Target, an alpha/beta hydrolase family protein from Actinomycetes (possibly one domain of it): MEPGTVIITVPGLRGHVEEHWQTRLAAATPNVRPVPPLGRRNPSLDERVVDLHQAIESADGPVVIVAHSGGVITTIHWAARHAESVPGRIRGALLATPPDLAAELPAEYPTLATLAGLGWLPIPLKPLPFPSIVALSSNDTLGDPVRVRAMAAAWGSRIEEIGPVGHLNPASGYGDWPQAEPLITELCTMEVPR
Starting binder, a nanobody: QVQLQESGGGLVMTGGSLRLSCAVSGRLSDEYQVAWFRQAPGKEREFVSGMIIVLNYTYSADSVKDRFTISRDKTKNTVYLQMNSLKPEDTAVYYCAAAKLGSNGNAYPLGNFDYWGQGTQVTVSS

This is the structural model for those sequences.
């Protein structure tokens, strides 16, 4: 029996938001499983990595990860800690608009010092053991394009230039992001390394 | 245009040390990575050590990671390879290379490099 691909969505620091393209993708697409939400004011990286790992382990087939913003950084930390313990499980990852965490974030986000104390920094920069696509915004205030290109190179990710889409969130007009579908479809057809 | 020129090669005894230099003419911006490669006679060129400039992030092949260190002096526009505990199997022509980071994905060990130096010979004798 061929297992179906399970899509796991990994949200940013604010968790799953009703108007967010990831939430709408999960509602509209079979086999999409959001990582279970943490409380809005608990930005612990360790807890998010545990939740992601449990979602991956409970999936009934190969996994494609679909991550946005802080969810990308969660996925990178998860891979550094756990990808070797589930070899062949991850078919690929869509890594949409990662923050670079090089400069202080807007006031509604934690400080870099707080994020470092909660385990978010340093961001791992080793090659990922699975295929990946970084979706690069040309005008994301949370991720400088030069730094995001460098992070993608370090991870071994292909870059998909997605234009001037801001941070790819509802505030920048992305309650829907239909361009995610062809990227996810491409990742679902990837061969999983043994 | 970026031009690269290696120097510092030579003959060294097993266990010795050597520092290679790569002088960079032209502008090497934060959008670049730099790396050292080597090629022994009859073998394919292989990656040695690299640096992603904007991240100040260095990486090395497993065979050399405890012995070789890449570094950069921005004021002299020079990239170095410090080689310690040299072995006869390190004998090769060493090349400095640079690539602009782009949309082609994985840049270091798997990427193509745009600019190459002429190479400098390192010979490690017993």
């Amino acid at each position: 029996m061929e297992p179906g691909t399970v899509i796991i969505t990994v949200p940013g620091l604010r968790g799953h938001v009703e108007e967010h393209w990831q939430t709408r993708l999960a509602a509209a697409t079979p086999n999409v499983r959001p990582v279970p939400p943490l409380g809005r004011r608990n930005p612990s990286l360790d807890e998010r990595v545990v939740d992601l790992h449990q979602a991956i382990e409970s999936a009934d087939g190969p996994v494609v990860i679909v991550a946005h913003s802080g969810g990308v950084i969660t996925t990178i930390h998860w891979a550094a800690r756990h990808a070797e313990s589930v070899p062949g499980r991850i078919r690929g990852a869509l890594l949409a608009t990662p923050p670079d965490l090089a400069a202080e974030l807007p006031a509604e986000y934690p400080t870099l010092a707080t994020l470092a104390g909660l385990g978010w920094l340093p961001i791992p920069l080793k090659p990922l053991p699975f295929p990946s696509i970084v979706a690069l915004s040309s005008n994301d205030t949370l991720g400088d394009p030069v730094r995001v290109r460098a992070m993608a190179a370090a991870w071994g990710s292909r870059i998909e230039e997605i234009g001037p889409v801001g941070h790819l969130n509802p505030a920048s007009g992305y309650g829907d992001w239909p361009q995610a579908e062809p990227l996810i479809t491409e990742l679902c057809t990837m061969e999983v390394p043994r | 245009q970026v031009q690269l020129q290696e120097s510092g090669g030579g003959l060294v005894m097993t266990g010795g040390s050597l520092r290679l230099s790569c002088a960079v003419s032209g502008r090497l911006s934060d959008e670049y990575q730099v790396a050292w490669f080597r090629q022994a006679p009859g073998k394919e060129r292989e990656f040695v050590s690299g640096m992603i400039i904007v991240l100040n992030y260095t990486y090395s092949a497993d065979s050399v990671k405890d012995r070789f260190t890449i570094s950069r002096d921005k004021t002299k526009n020079t990239v170095y390879l410090q080689m310690n505990s040299l072995k006869p199997e390190d004998t090769a022509v060493y090349y400095c290379a640079a690539a602009k980071l782009g949309s082609n994905g994985n840049a270091y060990p798997l990427g193509n490099f745009d600019y190459w130096g002429q190479g400098t010979q390192v010979t490690v004798s017993s």

Residues are numbered sequentially along each chain, so the binder numbers are not a standard antibody scheme. Every structure and outcome below is a computed estimate, not a measurement, and would need testing at the bench.

The site on the target centers on a helix running from V146 to A154. Around it lie the loop residues L125, K126 and P127, another loop at G156 and S157, and the strand residues R158, I159 and E161. Much of this surface is small and nonpolar, with A150, A152, A153 and A154 offering shallow ground. R147, R149 and E161 add charge.

In the starting model, CDR1 contributes E31, which rests against V146. In CDR2, V54 lies against V146 and R147 and its backbone hydrogen-bonds to R147. L55 covers L125, R147, A150 and M151, while Y57 sits on L125. In CDR3, L101 nestles against A150 and A153, and the side chain of Y108 hydrogen-bonds to the backbone of L125 and leans on A154.

## Design 1: I52N + G105R

I52, in CDR2, grazes A150 and A154 of the target. G105, in CDR3, has no lasting target contact. Together the mutations underperform the starting design in silico by a wide margin, so the start remains the running best. The model finds no binding pose it can trust, which leaves no new contacts to read. Putting a polar N52 amide near two alanines may contribute, but the pair cannot separate that from the large, charged R105.

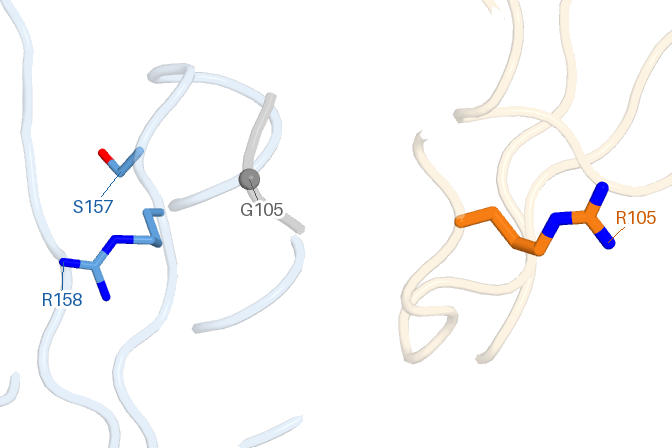
G105R, with the new side chain in orange, the old residue in gray and target residues S157 and R158 in blue, laid onto the earlier design's pose. Only one of the repeated predictions is pictured each time, with dashes for its possible hydrogen bonds; the text goes by what most predictions agree on, which may be fewer bonds.

## Design 2: L55Y + G102Y

L55 in CDR2 covers L125, R147, A150 and M151. G102 in CDR3 lightly touches R149 and I159. The modelled interface deteriorates sharply with both tyrosines in place, and the start stays the running best. Again the prediction gives no dependable pose. Tyrosine is bulkier than either residue it replaces, so crowding is a reasonable guess, at one position or both.

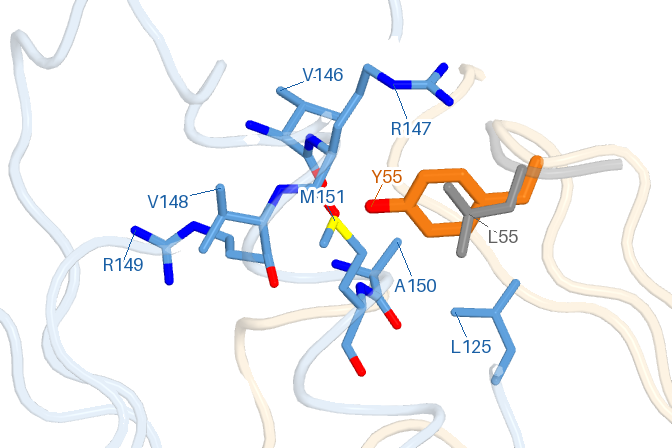
L55Y laid onto the earlier design's pose, near target residues L125, R147, A150 and M151.

## Design 3: E31M + L55I

E31 in CDR1 rests against V146, and L55 is the same CDR2 residue as in the previous design. This combination is predicted to be strongly harmful, and the start is kept. No reliable placement on the target emerges. Both new residues are nonpolar, so a loss of greasy surface does not explain it. The different shape of isoleucine or the missing charge of E31 could matter, but the pair does not say which.

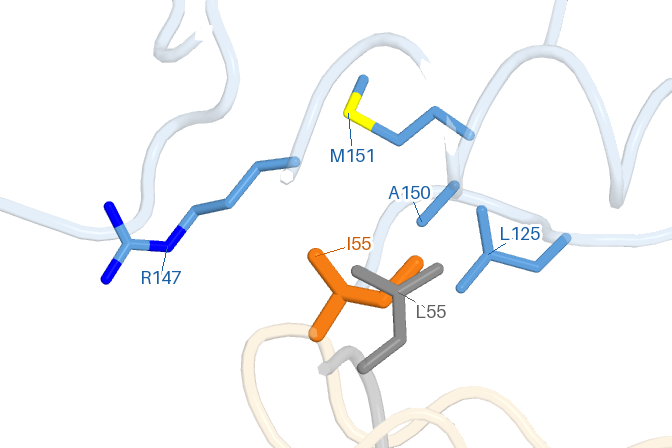
L55I, with target residues L125, R147, A150 and M151.

## Design 4: S103R + D114A

S103 and D114 both belong to CDR3, and neither has a steady contact with the target. The double mutant outperforms the starting design in silico, so S103R and D114A are carried forward as the new running best. R103 now shares a backbone-to-backbone hydrogen bond with I159, while A114 still touches nothing on the target. The arginine's positive charge may also suit the neighborhood of E161, though no such contact is modelled here, and the two mutations are not separated.

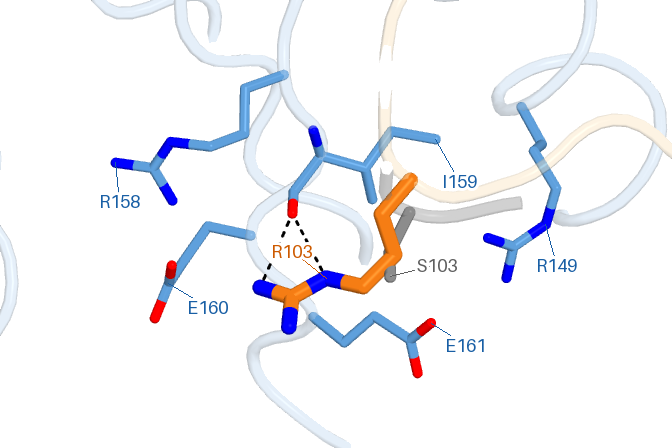
S103R, with target residues R149, R158, I159, E160 and E161.

## Design 5: Y57W + L101Y

In the running best, Y57 of CDR2 sits on L125, and L101 of CDR3 lies against A150 and A153. Swapping both for larger aromatic residues is predicted to be very harmful, and the running best is unchanged. The complex loses any confident arrangement. Since both side chains grow, one plausible reading is that at least one of these spots has little spare room.

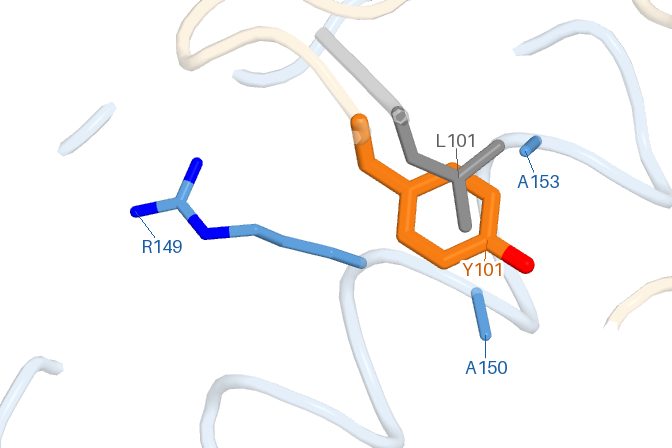
L101Y, with target residues R149, A150 and A153.

## Design 6: I52D + Y108F

I52 now lies more firmly against A150 and A154. Y108, in CDR3, no longer holds a steady target contact in the running best. The pair underperforms in silico by a large margin and is dropped. No trustworthy pose results. A negative charge at position 52, facing nonpolar alanines, is the likelier problem on chemical grounds, though Y108F was not tested apart from it.

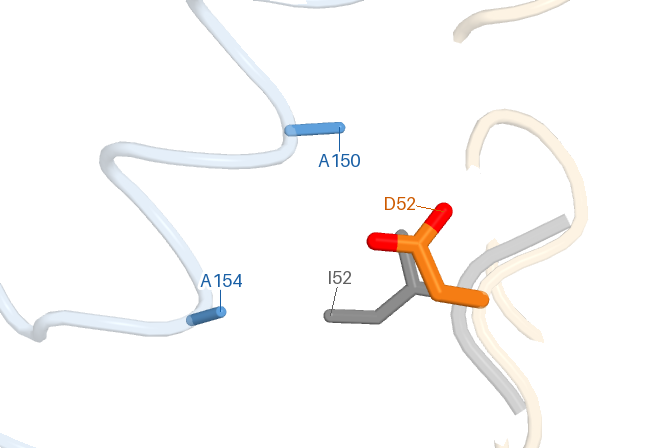
I52D laid onto the earlier design's pose, with target residues A150 and A154.

## Design 7: G105I + N106Y

These are neighbors in CDR3. G105 skims A152, A153, G156 and S157, and N106 skims A153 and G156. With both replaced, the modelled interface deteriorates badly, and the running best holds. The predicted complex is too uncertain to yield contacts. Both mutations add considerable bulk close to the target, so a clash is a fair suspicion.

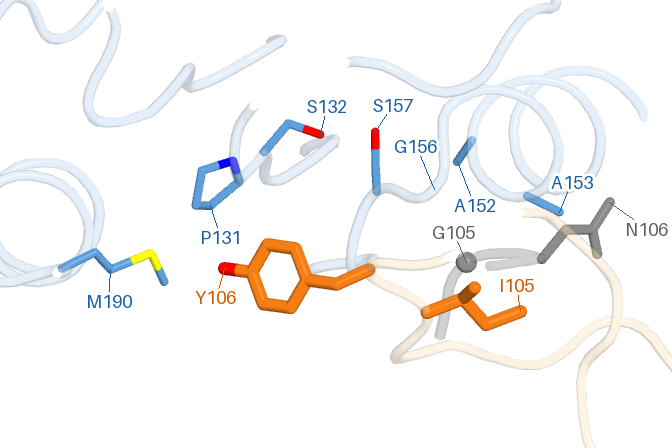
G105I and N106Y laid onto the earlier design's pose, near target residues A152, A153, G156 and S157.

## Design 8: I52T + L55Y

Both residues are in CDR2: I52 rests on A150 and A154, and L55 on L125, A150 and M151. The prediction for this pair is strongly harmful, so neither mutation is kept. Once more there is no settled pose. Threonine gives up some nonpolar surface and tyrosine adds size and a hydroxyl; either could disturb this greasy patch.

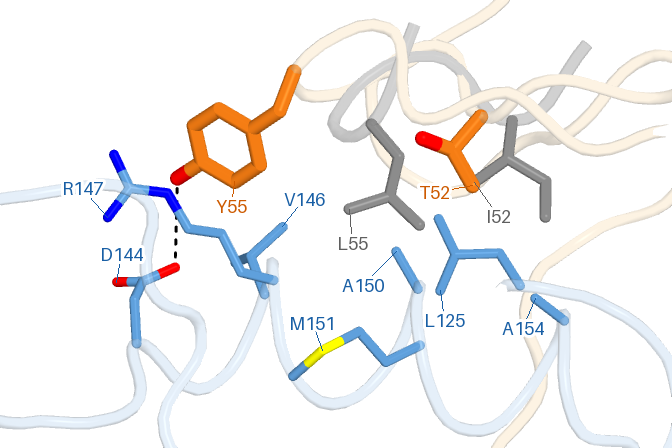
I52T and L55Y, with target residues L125, R147, A150, M151 and A154.

## Design 9: Y32W + Y108R

Y32 in CDR1 and Y108 in CDR3 both lack steady target contacts in the running best. The pair outperforms it in silico, so Y32W and Y108R join the running best. The side chain of R108 hydrogen-bonds to the backbone of A153 and A154 and also leans on A154. W32 remains out of contact, and L101 gives up its contact with A153. The new hydrogen bonds offer a natural explanation, but any share belonging to Y32W is unknown.

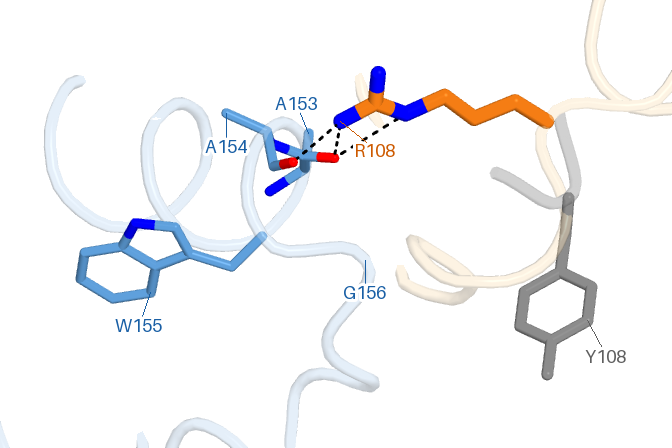
Y108R, with target residues A153, A154, W155 and G156.

## Design 10: G111R + F113Y

G111 and F113 sit toward the end of CDR3, away from any steady contact with the target. Together they are predicted to be helpful, and both are carried into the new running best. Neither R111 nor Y113 gains a target contact, so the modelled interface does not explain the improvement. An indirect effect on the loop is possible but not shown.

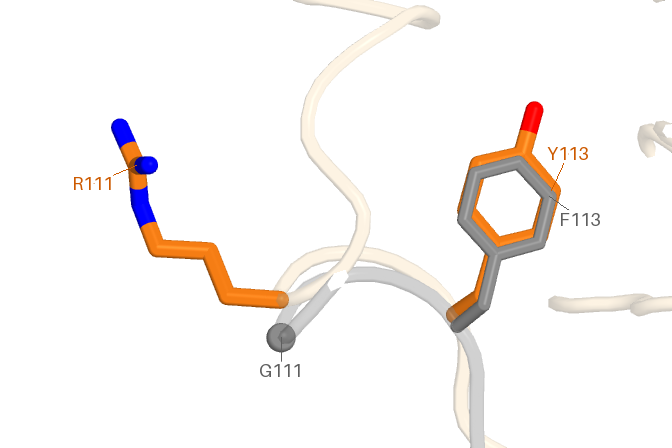
G111R and F113Y, with no target residue close enough to be drawn.

## Design 11: N104D

N104, in CDR3, makes only a light touch on S157. On its own, this mutation is predicted to be harmless: it performs about the same as the running best, which keeps N104. D104 makes the same light touch. The two side chains are close in size, and the added negative charge finds no partner in the model.

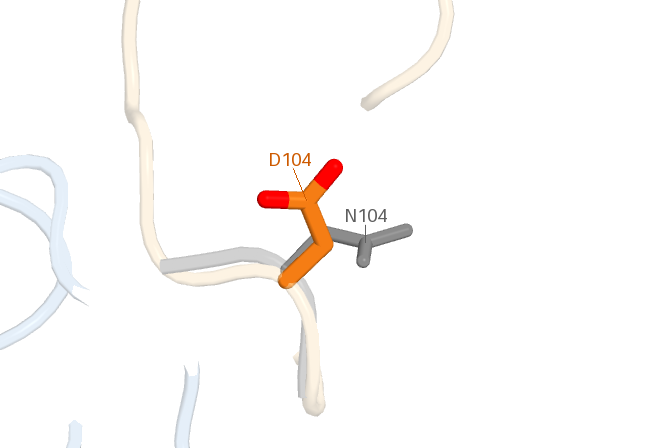
N104D, with no target residue close enough to be drawn.

## Design 12: E31Y + R103Q

E31 rests on V146, and R103 shares its backbone hydrogen bond with I159. This pair underperforms the running best by a wide margin in silico and is not kept. Yet Y31 still sits on V146, and Q103 keeps the I159 bond while adding a hydrogen bond to E161. The contacts therefore do not account for the drop. Losing the positive charge near E161 may be part of it.

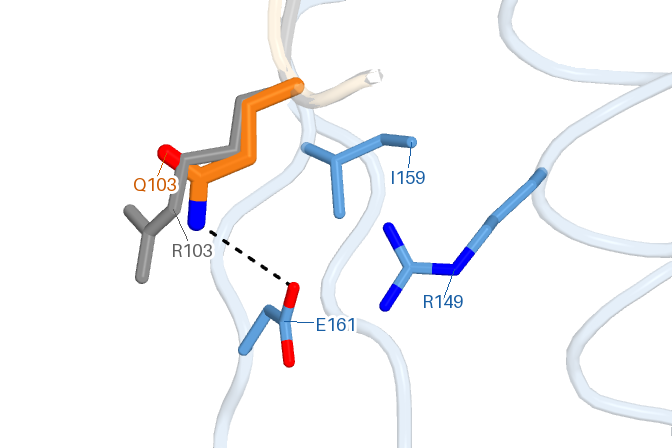
R103Q, with target residues R149, I159 and E161.

## Design 13: Y57A + G102V

Y57 now covers both L125 and A154, while G102 still brushes R149 and I159. The modelled interface deteriorates severely, and the running best stands. No confident pose survives the change. Alanine removes the whole aromatic ring from the contact with L125 and A154, a probable contributor, although G102V may add to the damage.

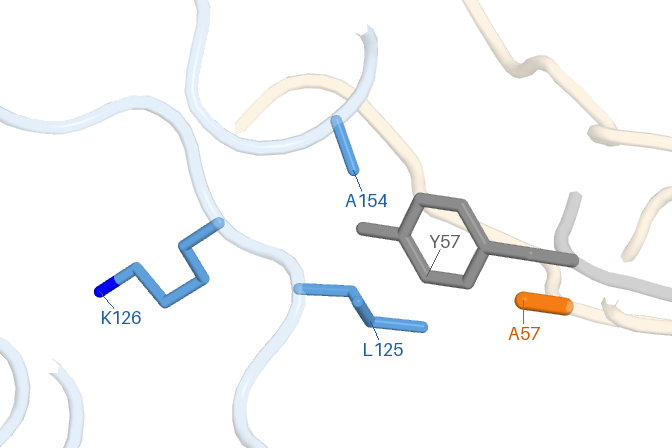
Y57A, with target residues L125, K126 and A154.

## Design 14: N106Y

N106 lies against G156 in the running best. Tested alone, N106Y is predicted to be harmless, with no meaningful change, and N106 stays. Y106 retains the G156 contact. This position seems to accept a large aromatic side chain, which shifts suspicion in Design 7 toward G105I, with the caution that the two tests start from different backgrounds.

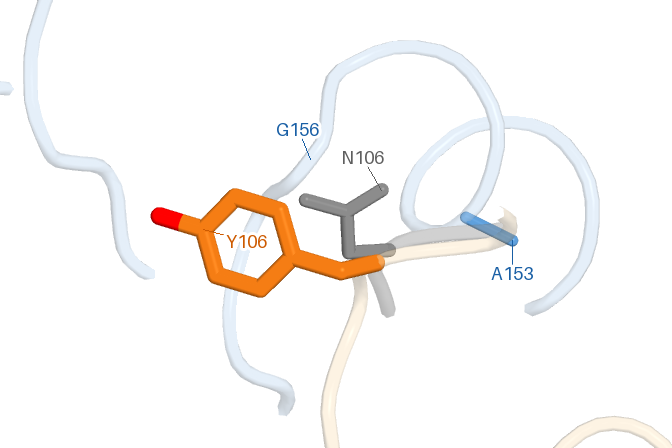
N106Y, with target residues A153 and G156.

## Design 15: I52V + L55G

I52 now covers A150, A153 and A154, beside L55 on L125, A150 and M151. Trimming both is predicted to be strongly harmful, so the running best is unchanged. The model cannot place the binder with confidence. Glycine has no side chain to cover L125 and M151, which probably costs more than the small step from isoleucine to valine, but the pair does not prove it.

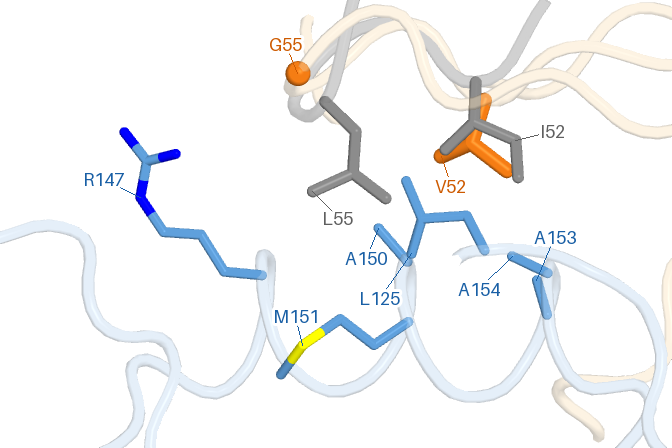
I52V and L55G, with target residues L125, R147, A150, M151, A153 and A154.

## Design 16: L101V

L101 rests on R149 and A150. This single mutation underperforms the running best in silico, plainly though not drastically, and L101 is retained. V101 keeps R149 but loses A150. The shorter side chain likely covers less of the helix.

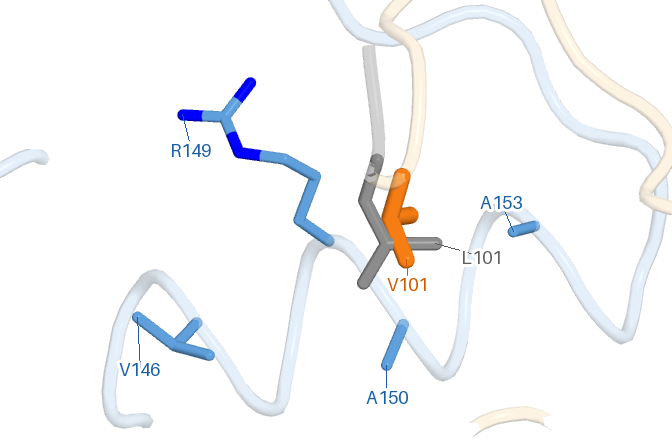
L101V, with target residues V146, R149, A150 and A153.

## Design 17: Y57D

Y57 covers L125 and A154. Alone, Y57D is predicted to be very harmful, and Y57 stays. D57 still meets L125 but loses A154, while R108 picks up a contact with P127 that does not compensate. A small, charged side chain is a poor substitute for an aromatic ring on this nonpolar surface.

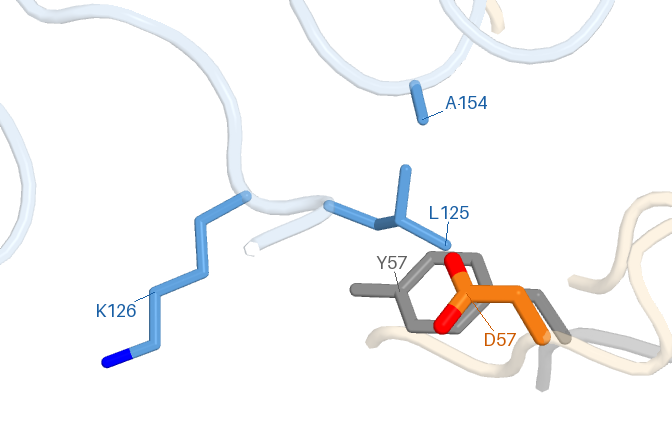
Y57D, with target residues L125, K126 and A154.

## Design 18: P109Y

P109, in CDR3 next to R108, has no steady target contact. This single mutation outperforms the running best in silico and is carried forward. Y109 does not touch the target either, but R108 now rests on P127. That contact may help, yet it also appears in the failing Design 17, so it cannot be the whole story.

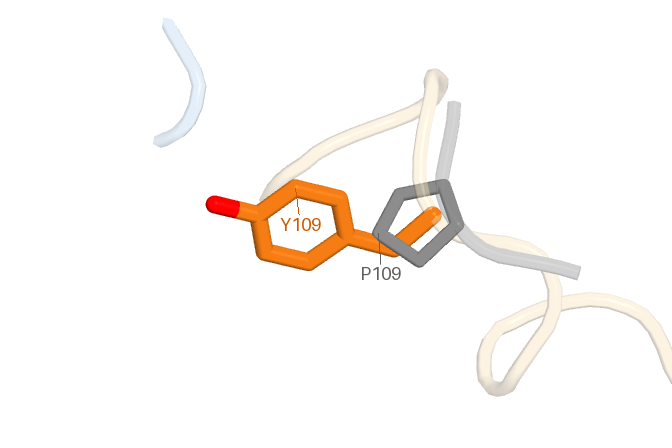
P109Y, with no target residue close enough to be drawn.

## The final design and what this target wants

The last running best is the overall best, predicted to be far better than the start. It carries Y32W, S103R, Y108R, P109Y, G111R, F113Y and D114A.

Final design: QVQLQESGGGLVMTGGSLRLSCAVSGRLSDEWQVAWFRQAPGKEREFVSGMIIVLNYTYSADSVKDRFTISRDKTKNTVYLQMNSLKPEDTAVYYCAAAKLGRNGNARYLRNYAYWGQGTQVTVSS

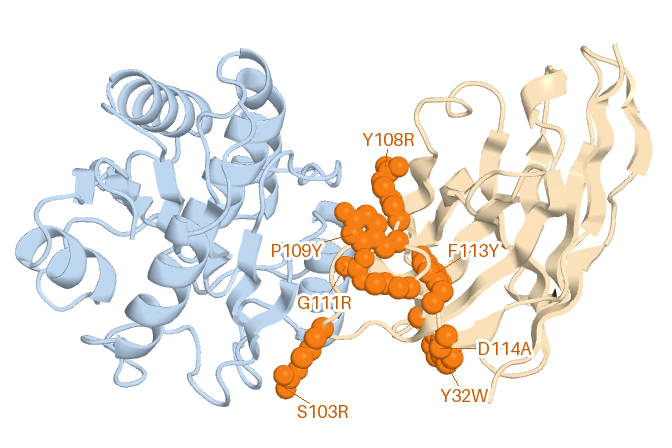
The whole final complex, with the target in pale blue, the binder in pale orange and the side chains that differ from the start as orange spheres.

The predictions favor a nonpolar CDR2 held against L125 and the helix. I52 covers A150, A153 and A154, and L55 covers L125, A150 and M151. Every replacement tried at either position fails, though always in a pair, so keeping both is the cautious choice. V54, which was never varied, adds contacts to V146 and R147. Position 57 wants its tyrosine, which covers L125 and A154 and hydrogen-bonds to the L125 backbone. Aspartate fails there alone, and tryptophan and alanine fail in pairs.

In CDR3, L101 should stay: valine alone is worse, and tyrosine fails in a pair. Arginine is favored at 103, where the final model shows a salt bridge with E161, and at 108, where it reaches P127. Both arrived with partners, so their individual shares remain uncertain. Glycine looks safest at 102 and 105, since larger residues appear only in failing pairs. Positions 104 and 106 tolerate the single changes tried. P109Y helps alone without touching the target, so residues behind the interface deserve attention too.

E31 rests on V146, and both of its replacements fail in pairs, so it is best left alone. Above all, the predictions advise against putting polar or charged groups on the nonpolar patch, or trimming the side chains that cover it.